# A nanobody against the β-strands of a Rhodococcus YbaB/EbfC protein

The surface covered by this nanobody was a set of β-strands and their adjoining loops, where acidic and basic side chains lay among small hydrophobic ones. It belonged to a YbaB/EbfC DNA-binding family protein from Rhodococcus. All structures and effects described here were predicted computationally, and none was tested by experiment.

Target sequence: MTEPLEGLISRGQRALNSMQGAAETLAGLRIVHRSPDGVVEVEVDSHGAVVGLDLAPDLTRESASRLGSIIVATAETAARDALARREVILRDMQSSLTET

Starting nanobody: QVQLVESGGGLVQAGGTLKLSCAASGSIGRITRMAWYRQAPGKQRELVASIRSLGSTRYADSVKGRFTISKDNAENTLYLRMNSLKPEDTAVYYCKARVIDYGLAENYWGQGTQVTVSS

This is the structural model for those sequences.
């Protein structure tokens, strides 16, 4: 049996579902990373953009320069993790779309 | 799956104090924020106070200086100490938890506890 119209529609629907699933996963992706000393926690989205920052309430022993370095390092780690997860999600979606 | 159970509501005279509790249980994941919301009859649910995982807090202007949000070190119980209560604080108070599990953020709500402040 050659590819009837129902088969083509079914494959198209599965591809659409795969793309919608990836989009939903990326839109909801949130990665949280806490600094090793526990004074900073950063949340990023699927692009690695910072969408949340939390600081321990007692920071009287931290200089502003050191706190800034901890925030940047924590954000970089969270962003690297988020971008790696984003790459996997997109690669899996792309693989499902390239079948012929 | 997270379950939230509030307690500590009740009837109190204006100027009085109440302490609300919210116990979180279940497959908790990483709780990034917990909050108290309230809803008076005929009004929209509003944020009262929130606390993030490291302890930073935020308060609605109407409750600043009167209410204190806190959580225990196990991060499974949220508290709201309400001082200098006013009749306009009368509402159902809801606990909310924001959880990230497997990279996905989910919000969970408790069923609410009634607070009634008599004049």
């Amino acid at each position: 049996m050659t590819e009837p119209l129902e088969g083509l529609i079914s494959r198209g629907q599965r591809a659409l579902n795969s793309m919608q699933g990836a989009a939903e996963t990326l839109a909801g992706l949130r990665i949280v990373h806490r600094s090793p000393d526990g004074v900073v926690e950063v949340e990023v989205d699927s692009h690695g953009a910072v969408v949340g920052l939390d600081l321990a309430p007692d920071l009287t022993r931290e200089s502003a320069s050191r706190l800034g370095s901890i925030i940047v390092a924590t954000a970089e780690t969270a962003a690297r993790d988020a971008l790696a997860r984003r790459e996997v999600i997109l690669r899996d979606m792309q693989s499902s779309l390239t079948e012929t | 799956q997270v379950q939230l159970v509030e307690s500590g509501g009740g009837l109190v005279q204006a100027g009085g104090t109440l302490k609300l509790s919210c116990a979180a249980s279940g497959s908790i994941g990483r709780i990034t924020r917990m909050a108290w919301y309230r809803q008076a009859p005929g009004k929209q649910r509003e944020l009262v106070a929130s606390i993030r995982s490291l302890g930073s807090t935020r308060y609605a202007d109407s409750v600043k200086g009167r209410f204190t949000i806190s959580k225990d070190n196990a991060e499974n119980t949220l508290y709201l100490r309400m001082n200098s209560l006013k009749p306009e604080d009368t509402a159902v108070y809801y606990c909310k938890a924001r959880v990230i599990d497997y990279g996905l953020a989910e919000n969970y709500w408790g069923q609410g506890t009634q607070v009634t402040v008599s004049s």

Residues were numbered sequentially along each chain, without an antibody numbering scheme. Each candidate carried replacements in the nanobody and was compared with the parent, the best design up to that point.

## CDR3 and CDR2 along the strands

The first candidate was p.Ile100Thr/p.Leu104Pro, in CDR3. Ile100 had rested against the target's Arg30 and Val32, while Leu104 only grazed its Thr25 and Gly28. Predicted binding was weaker, and the starting design remained the parent. Thr100 kept the same partners and Pro104 settled against Gly28, so lost contacts did not explain the result. Proline may have constrained the loop, or threonine offered too little hydrophobic surface.

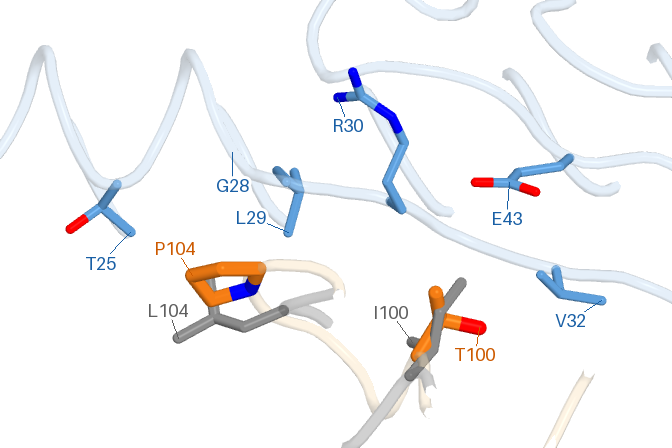
The p.Ile100Thr/p.Leu104Pro sites near target Gly28, Arg30 and Val32, with old side chains in gray, new ones in orange and target residues in blue. Throughout, dashed lines are the polar contacts of just the one model drawn; the description keeps to bonds found in a majority of the models.

In p.Ser56Thr/p.Arg98Gln, CDR2 gave up a serine hydrogen-bonded to target Asp54, and CDR3 an arginine that formed a salt bridge with target Glu43 but lay near the positive target Arg30. The pair was predicted to be beneficial and was carried forward. Thr56 lay against Asp54, hydrogen-bonded to it through both side chain and backbone, and bonded to the backbone of target Leu55. Gln98 hydrogen-bonded to Glu43, whose salt bridge passed to the nanobody's Arg52. A closer CDR2 fit and relief of charge repulsion could both have contributed.

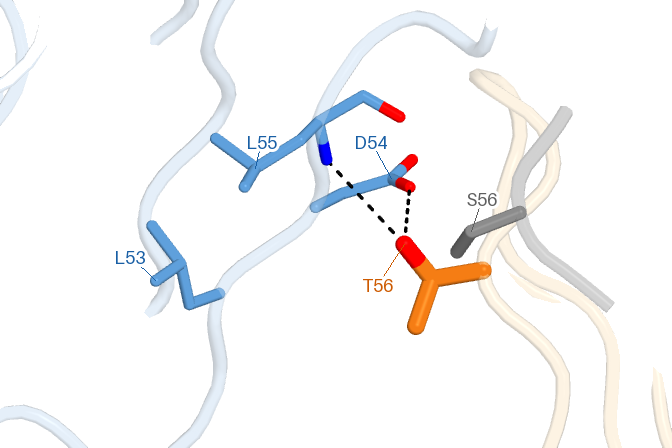
The p.Ser56Thr site beside target Leu53, Asp54 and Leu55.

Next came p.Ser53Arg/p.Gly103Ser. Ser53 had hydrogen-bonded to the target's Arg34, Glu41 and, through its backbone, Asp54; Gly103 now shared a backbone hydrogen bond with target Val32. Predicted binding was stronger, and this candidate became the parent. Arg53 formed a salt bridge with Glu41 and lay along Arg34 despite their like charges. Ser103 kept the Val32 bond, met target His33 and hydrogen-bonded to Asp81 and Arg85 on a target helix. Both replacements plausibly helped, since each added interactions without giving up its backbone bond.

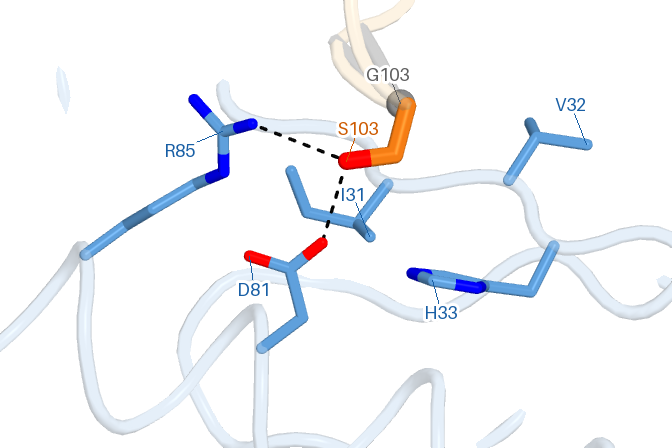
The p.Gly103Ser site with target Val32, His33, Asp81 and Arg85.

## The margins of the interface

Candidate p.Gly55Gln/p.Leu104Phe enlarged Gly55, which skimmed target Asp54, and Leu104, which leaned on target Ile31. It was predicted to be deleterious and was set aside. Gln55 made only glancing contacts, while Phe104 lay against the target's Thr25, Gly28 and Leu29. Elsewhere, the nanobody's Gln98 and Thr32 lost hydrogen bonds to Glu43 and Glu41, respectively. The aromatic ring may have pulled CDR3 out of place, though losing a flexible glycine could also have mattered.

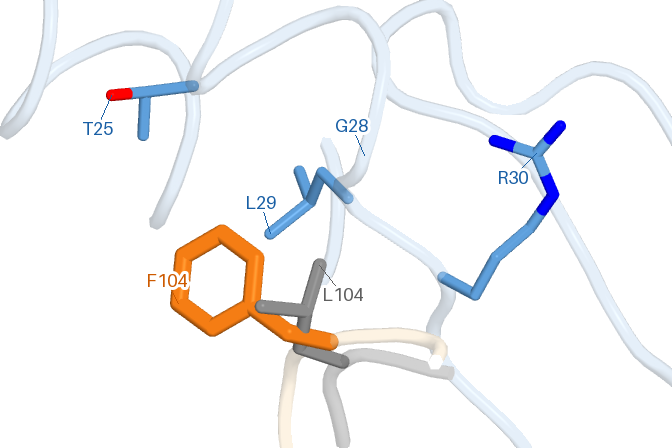
The p.Leu104Phe site near target Thr25, Gly28 and Leu29, with the old nanobody laid onto the new pose.

In p.Arg33Leu/p.Arg58Asn/p.Tyr102Gly, neither nanobody arginine had a persistent partner on the target, and Tyr102 bonded to target Arg85 through its backbone. The combination was predicted to be helpful and became the new parent. None of the new residues held a lasting contact, and Leu104 lost its close fit against Ile31, so the contacts offered no explanation. Lower positive charge or a more flexible CDR3 remained possibilities.

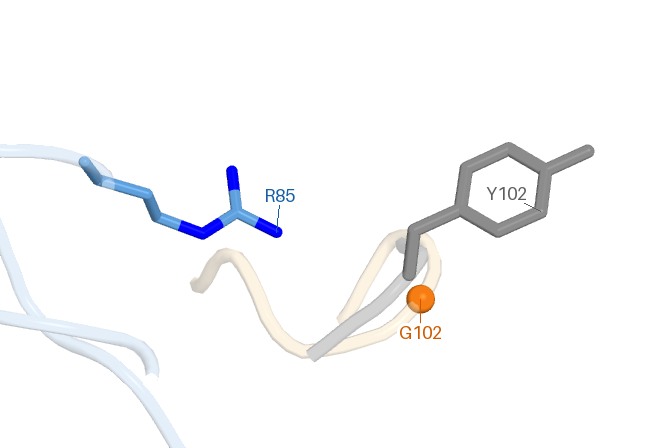
The p.Tyr102Gly site and target Arg85.

## The tip of CDR3

The pair p.Gly29Asp/p.Ser103Gly changed a CDR1 glycine with no lasting target contact and the serine that engaged the target's Val32, His33, Asp81 and Arg85. Predicted binding was weaker than the parent's. Asp29 found no partner. Gly103 lacked the serine's side-chain contacts, and its backbone bonded to target Arg30 instead of Val32. The backbone of Gly102 picked up Arg85, but this apparently did not compensate.

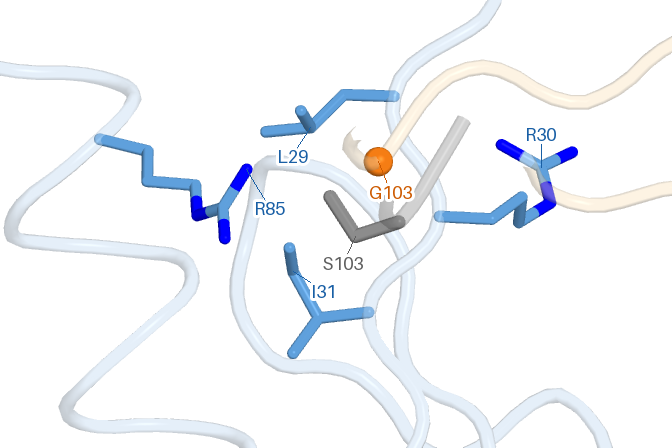
The p.Ser103Gly site near target Arg30, Ile31 and Arg85, with the old nanobody laid onto the new pose.

Candidate p.Gly29Asp/p.Ile100Asp/p.Ser103Gly repeated those replacements and also changed Ile100, which rested on target Val32. It was predicted to be about neutral, and the parent was retained. Asp100 only brushed Val32, but Gly103 kept its backbone bond to that residue, and Gly102 again reached Arg85. Since only Asp100 distinguished this candidate from the previous one, it seemed to offset the penalty, perhaps by preserving the loop's alignment along the strand.

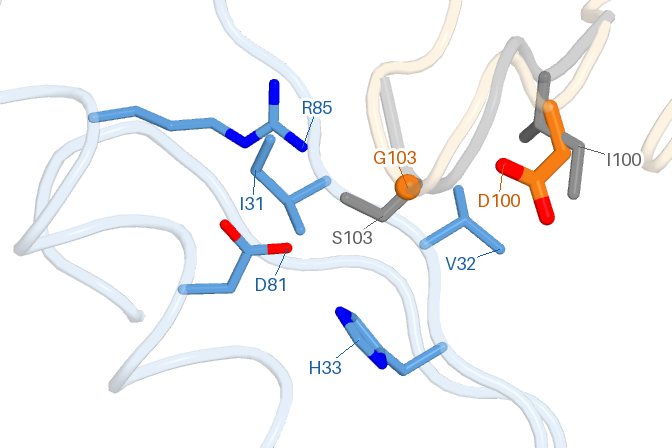
The p.Ile100Asp/p.Ser103Gly sites with target Val32, His33, Asp81 and Arg85.

In p.Ile28Thr/p.Ser103Gly, removal of the same serine hydroxyl accompanied a change at CDR1 Ile28, which had no regular contact with the target. The prediction was that this would be harmful. Thr28 stayed unengaged, while Gly103 again paired with target Arg30, which lost its backbone bond to the nanobody's Ala105. The recurring shift suggested that Ser103 helped hold the loop in register.

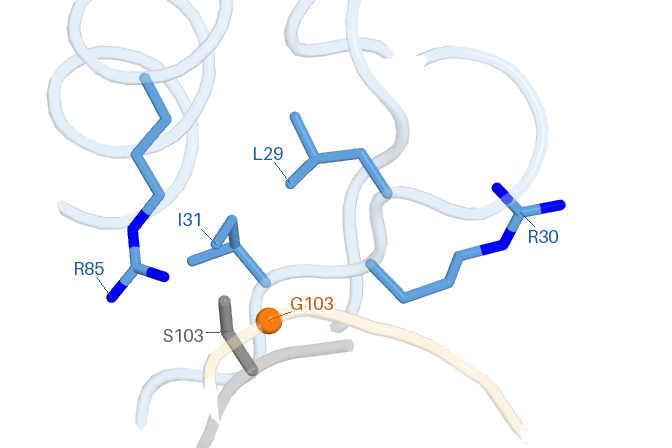
The p.Ser103Gly site beside target Leu29, Arg30, Ile31 and Arg85, with the old nanobody laid onto the new pose.

Aromatic rings were introduced by p.Ser103Phe/p.Leu104Tyr, in place of the serine linking strand and helix and a leucine that lightly brushed the target's Leu29, Arg30, Ile31 and Arg85. Predicted binding weakened. Phe103 lay against Ile31 and Arg85, and Tyr104 against target Thr25 and Gly28. The backbone bond at 103 moved to Arg30, displacing that of Ala105. The added surface probably could not repay the lost polar bonds and altered register.

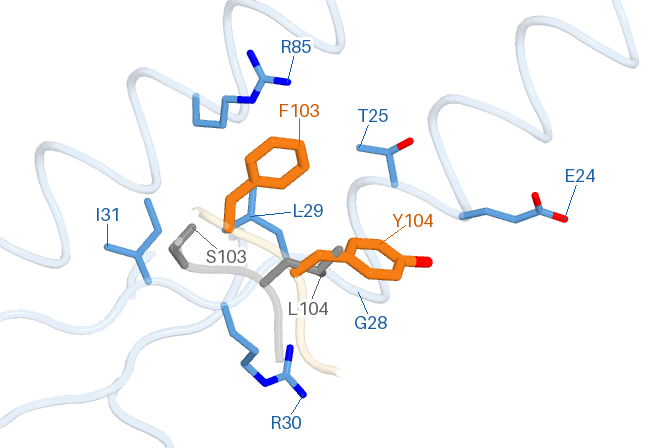
The p.Ser103Phe/p.Leu104Tyr sites near target Thr25, Gly28, Ile31 and Arg85, with the old nanobody laid onto the new pose.

Candidate p.Ile100Asp/p.Ser103Gly changed the two CDR3 residues that met target Val32 and left CDR1 alone. It was predicted to be harmless but no improvement, so the parent stayed. Asp100 hardly reached Val32, Gly103 kept its backbone bond there, and Gly102 bonded to Arg85. The match with the earlier triple replacement implied that Asp29 had mattered little, and that the serine was dispensable when Asp100 was present.

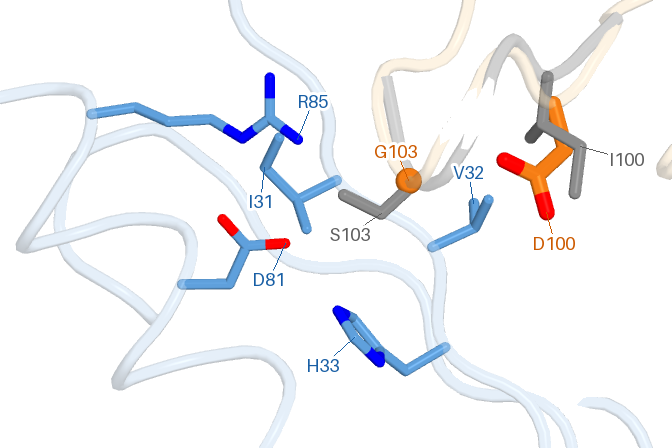
The p.Ile100Asp/p.Ser103Gly sites beside target Ile31, Val32, His33, Asp81 and Arg85.

## Charged patches beside CDR2 and CDR3

The p.Arg53Asp/p.Ala105Gln candidate reversed the charge of the residue paired with target Glu41, and enlarged an alanine that lay against target Arg30 and bonded to its backbone. Predicted binding was much weaker. Asp53 gained a salt bridge with target Arg34 but faced the negative Glu41. Gln105 hydrogen-bonded to target Arg30, while its backbone bond moved to Gly28, and Ser103 lost touch with His33. Repulsion from Glu41 and a displaced CDR3 were both plausible causes.

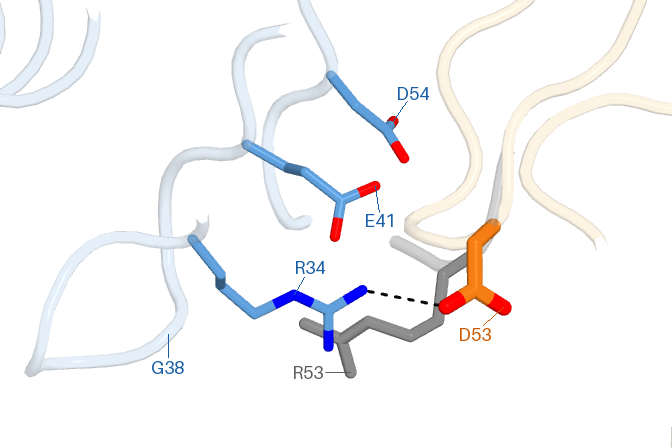
The p.Arg53Asp site with target Arg34, Glu41 and Asp54.

With p.Ser103Arg/p.Leu104Trp, large side chains replaced the serine bonded to target Asp81 and Arg85 and its loosely engaged leucine neighbor. This was predicted to be strongly deleterious. Arg103 lay against target Ile31 and the like-charged Arg85, with no salt bridge to Asp81, and Trp104 met Thr25 and Gly28. The backbone bonds of residues 103 and 105 slid to target Arg30 and Gly28, suggesting that bulk and repulsion had pushed the loop along the strand.

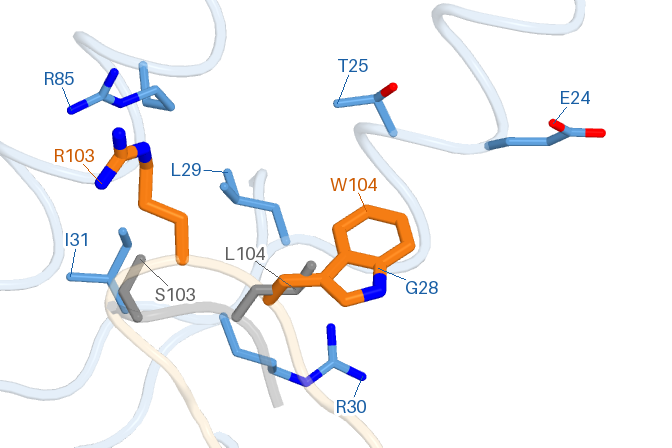
The p.Ser103Arg/p.Leu104Trp sites near target Thr25, Gly28, Ile31 and Arg85, with the old nanobody laid onto the new pose.

## CDR2 and the strand around target Asp54

Candidate p.Leu54Asp/p.Thr56Asn altered two closely engaged residues. The nanobody's Leu54 had nestled among target Val39, Val40, Asp54, Leu55 and Ala56, with a backbone bond to Asp54, and Thr56 had bonded to Asp54 and Leu55. Predicted binding fell sharply. The nanobody shifted on the target, its new aspartate held no contact, and Asn56 lay against target Pro57. A carboxylate was probably ill suited to a largely hydrophobic patch beside an acidic residue.

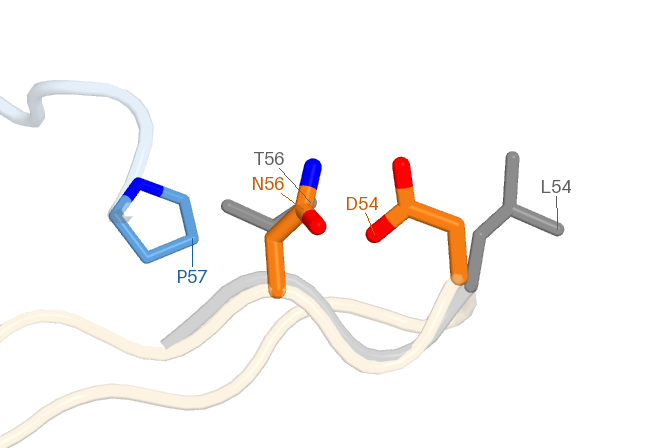
The p.Leu54Asp/p.Thr56Asn sites and target Pro57, with the old nanobody laid onto the new pose.

In p.Thr32Leu/p.Leu54Phe, the same leucine became aromatic, alongside a change at CDR1 Thr32, which grazed target Val32 and Glu41. The pair was predicted to be very harmful. Leu32 remained peripheral. Phe54 lay along target residues Asp54 to Pro57 but missed Val39 and Val40, and hydrogen bonds from nanobody residues 53, 54 and 56 to Asp54 disappeared. The ring seemed too large to let CDR2 sit close.

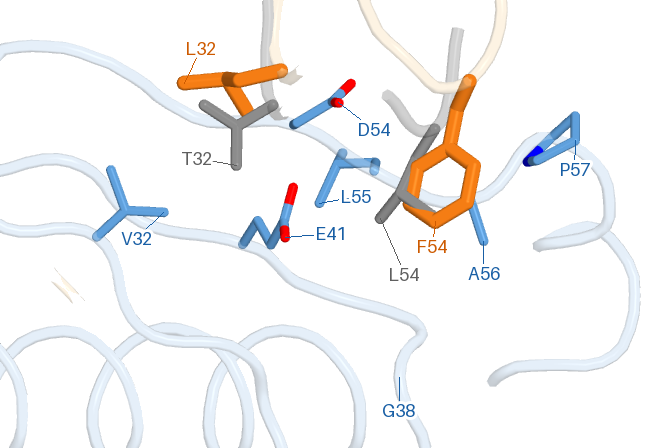
The p.Thr32Leu/p.Leu54Phe sites with target Val32, Glu41 and Asp54 to Pro57.

The pair p.Leu54Ile/p.Thr56Asn exchanged the leucine on the valine patch for its isomer and again replaced the threonine bonded to target Asp54 and Leu55. Here, too, predicted binding was far weaker. Ile54 kept its backbone bond but no longer reached Val39 or Val40. Asn56 kept a backbone bond to Asp54, yet lost the side-chain bond and contacted the backbone of target Leu53 instead of Leu55. Precise shape apparently mattered at one or both positions.

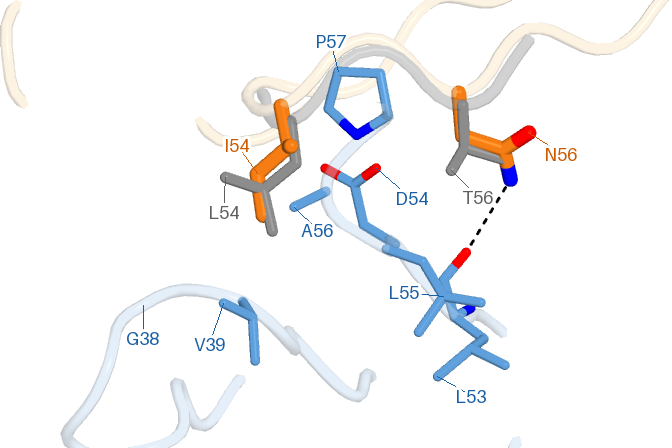
The p.Leu54Ile/p.Thr56Asn sites beside target Val39 and Leu53 to Ala56.

In p.Arg52Asn/p.Thr56Asn, that threonine replacement was joined by one at Arg52, which formed a salt bridge with target Glu43 and lay over Gly52 and Asp54. The effect was predicted to be severely deleterious. No reliable binding arrangement emerged, so new contacts could not be assigned. Asparagine lacked the charge and reach of arginine, but Asn56 may have shared the responsibility.

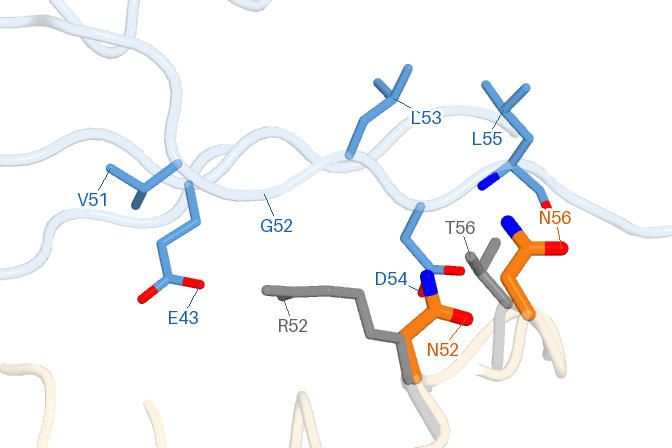
The p.Arg52Asn/p.Thr56Asn sites near target Glu43, Gly52, Asp54 and Leu55, with the variant laid onto the parent's pose.

## Both loops together

Candidate p.Arg53Tyr/p.Ser103Asp replaced the partner of target Glu41 and the serine bonded to target Asp81 and Arg85. Its predicted binding was weaker. Tyr53 lay against target Arg34 but could not form the salt bridge. Asp103 kept the Val32 backbone bond and hydrogen-bonded to His33, yet lost the helix bonds and sat near the negative Asp81. Poorer charge matching at either site could have accounted for the decline.

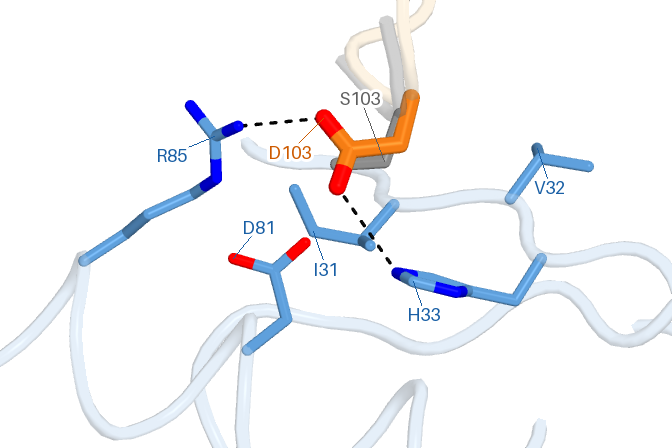
The p.Ser103Asp site with target Val32, His33, Asp81 and Arg85.

Two lightly engaged residues changed in p.Gly55Pro/p.Leu104Ala: Gly55 beside target Asp54, and Leu104 near target Leu29 to Ile31 and Arg85. This was predicted to be highly harmful, and the nanobody could not be placed with confidence. Such faint contacts did not explain so large a loss. Proline may have distorted the CDR2 turn, although the contribution of Ala104 was not separated.

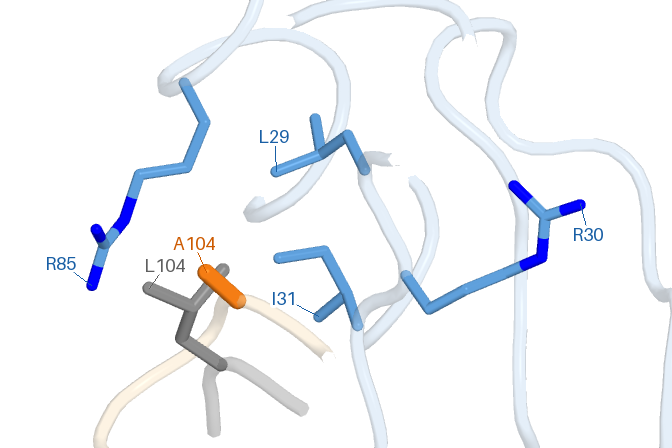
The p.Leu104Ala site near target Leu29, Arg30, Ile31 and Arg85.

The p.Leu54Asn/p.Ser103Arg candidate removed both the leucine against target Val39 and Val40 and the serine bonded to the target helix. Predicted binding was much weaker, with no dependable model of the complex. A polar amide on the hydrophobic patch and an arginine near target Arg85 may have loosened both loops at once.

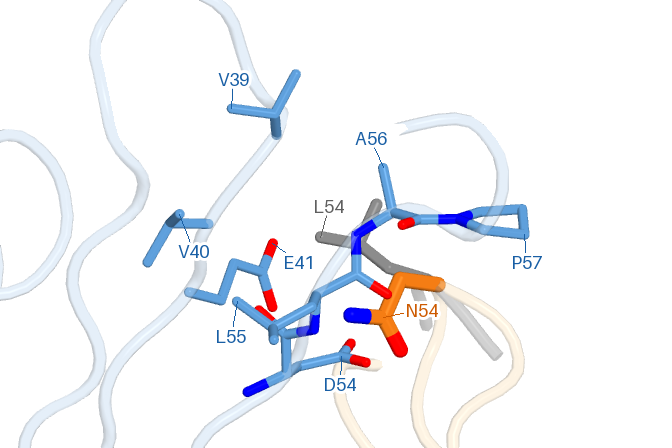
The p.Leu54Asn site near target Val39, Val40 and Asp54 to Ala56, with the variant laid onto the parent's pose.

## What the surface favored

The best design was the fifth candidate, which had accumulated p.Arg33Leu/p.Ser53Arg/p.Ser56Thr/p.Arg58Asn/p.Arg98Gln/p.Tyr102Gly/p.Gly103Ser. Its predicted binding was much stronger than that of the starting nanobody, and its interface was modelled with confidence.

Final nanobody: QVQLVESGGGLVQAGGTLKLSCAASGSIGRITLMAWYRQAPGKQRELVASIRRLGTTNYADSVKGRFTISKDNAENTLYLRMNSLKPEDTAVYYCKAQVIDGSLAENYWGQGTQVTVSS

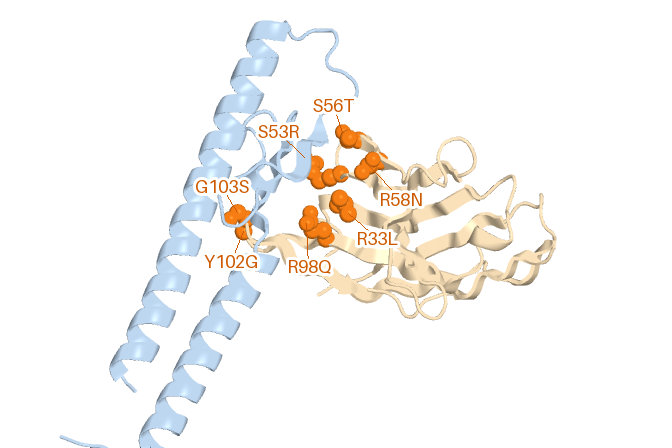
The whole final complex, with the target in pale blue, the nanobody in pale orange and side chains that differ from the start as orange spheres.

The predictions favored a CDR2 fitted closely to the strand around target Asp54. Arginines at nanobody positions 52 and 53 paired with target Glu43 and Glu41, leucine at 54 reached Val39 and Val40, glycine occupied the turn at 55, and threonine at 56 hydrogen-bonded to Asp54 and Leu55.

In CDR3, they favored neutral, polar glutamine at 98 facing target Glu43, and small residues at 103 and 105 whose backbones paired with target Val32 and Arg30. Serine at 103 also reached Asp81 and Arg85, although glycine served about as well when aspartate replaced isoleucine at 100.

The predictions disfavored candidates that replaced Leu54, removed the positive charge at 52 or 53, put asparagine at 56 or proline at 55 or 104, or placed bulky or charged residues at 103 or aromatic ones at 104. Because replacements came in groups, these preferences were inferences, best supported where the same pattern recurred.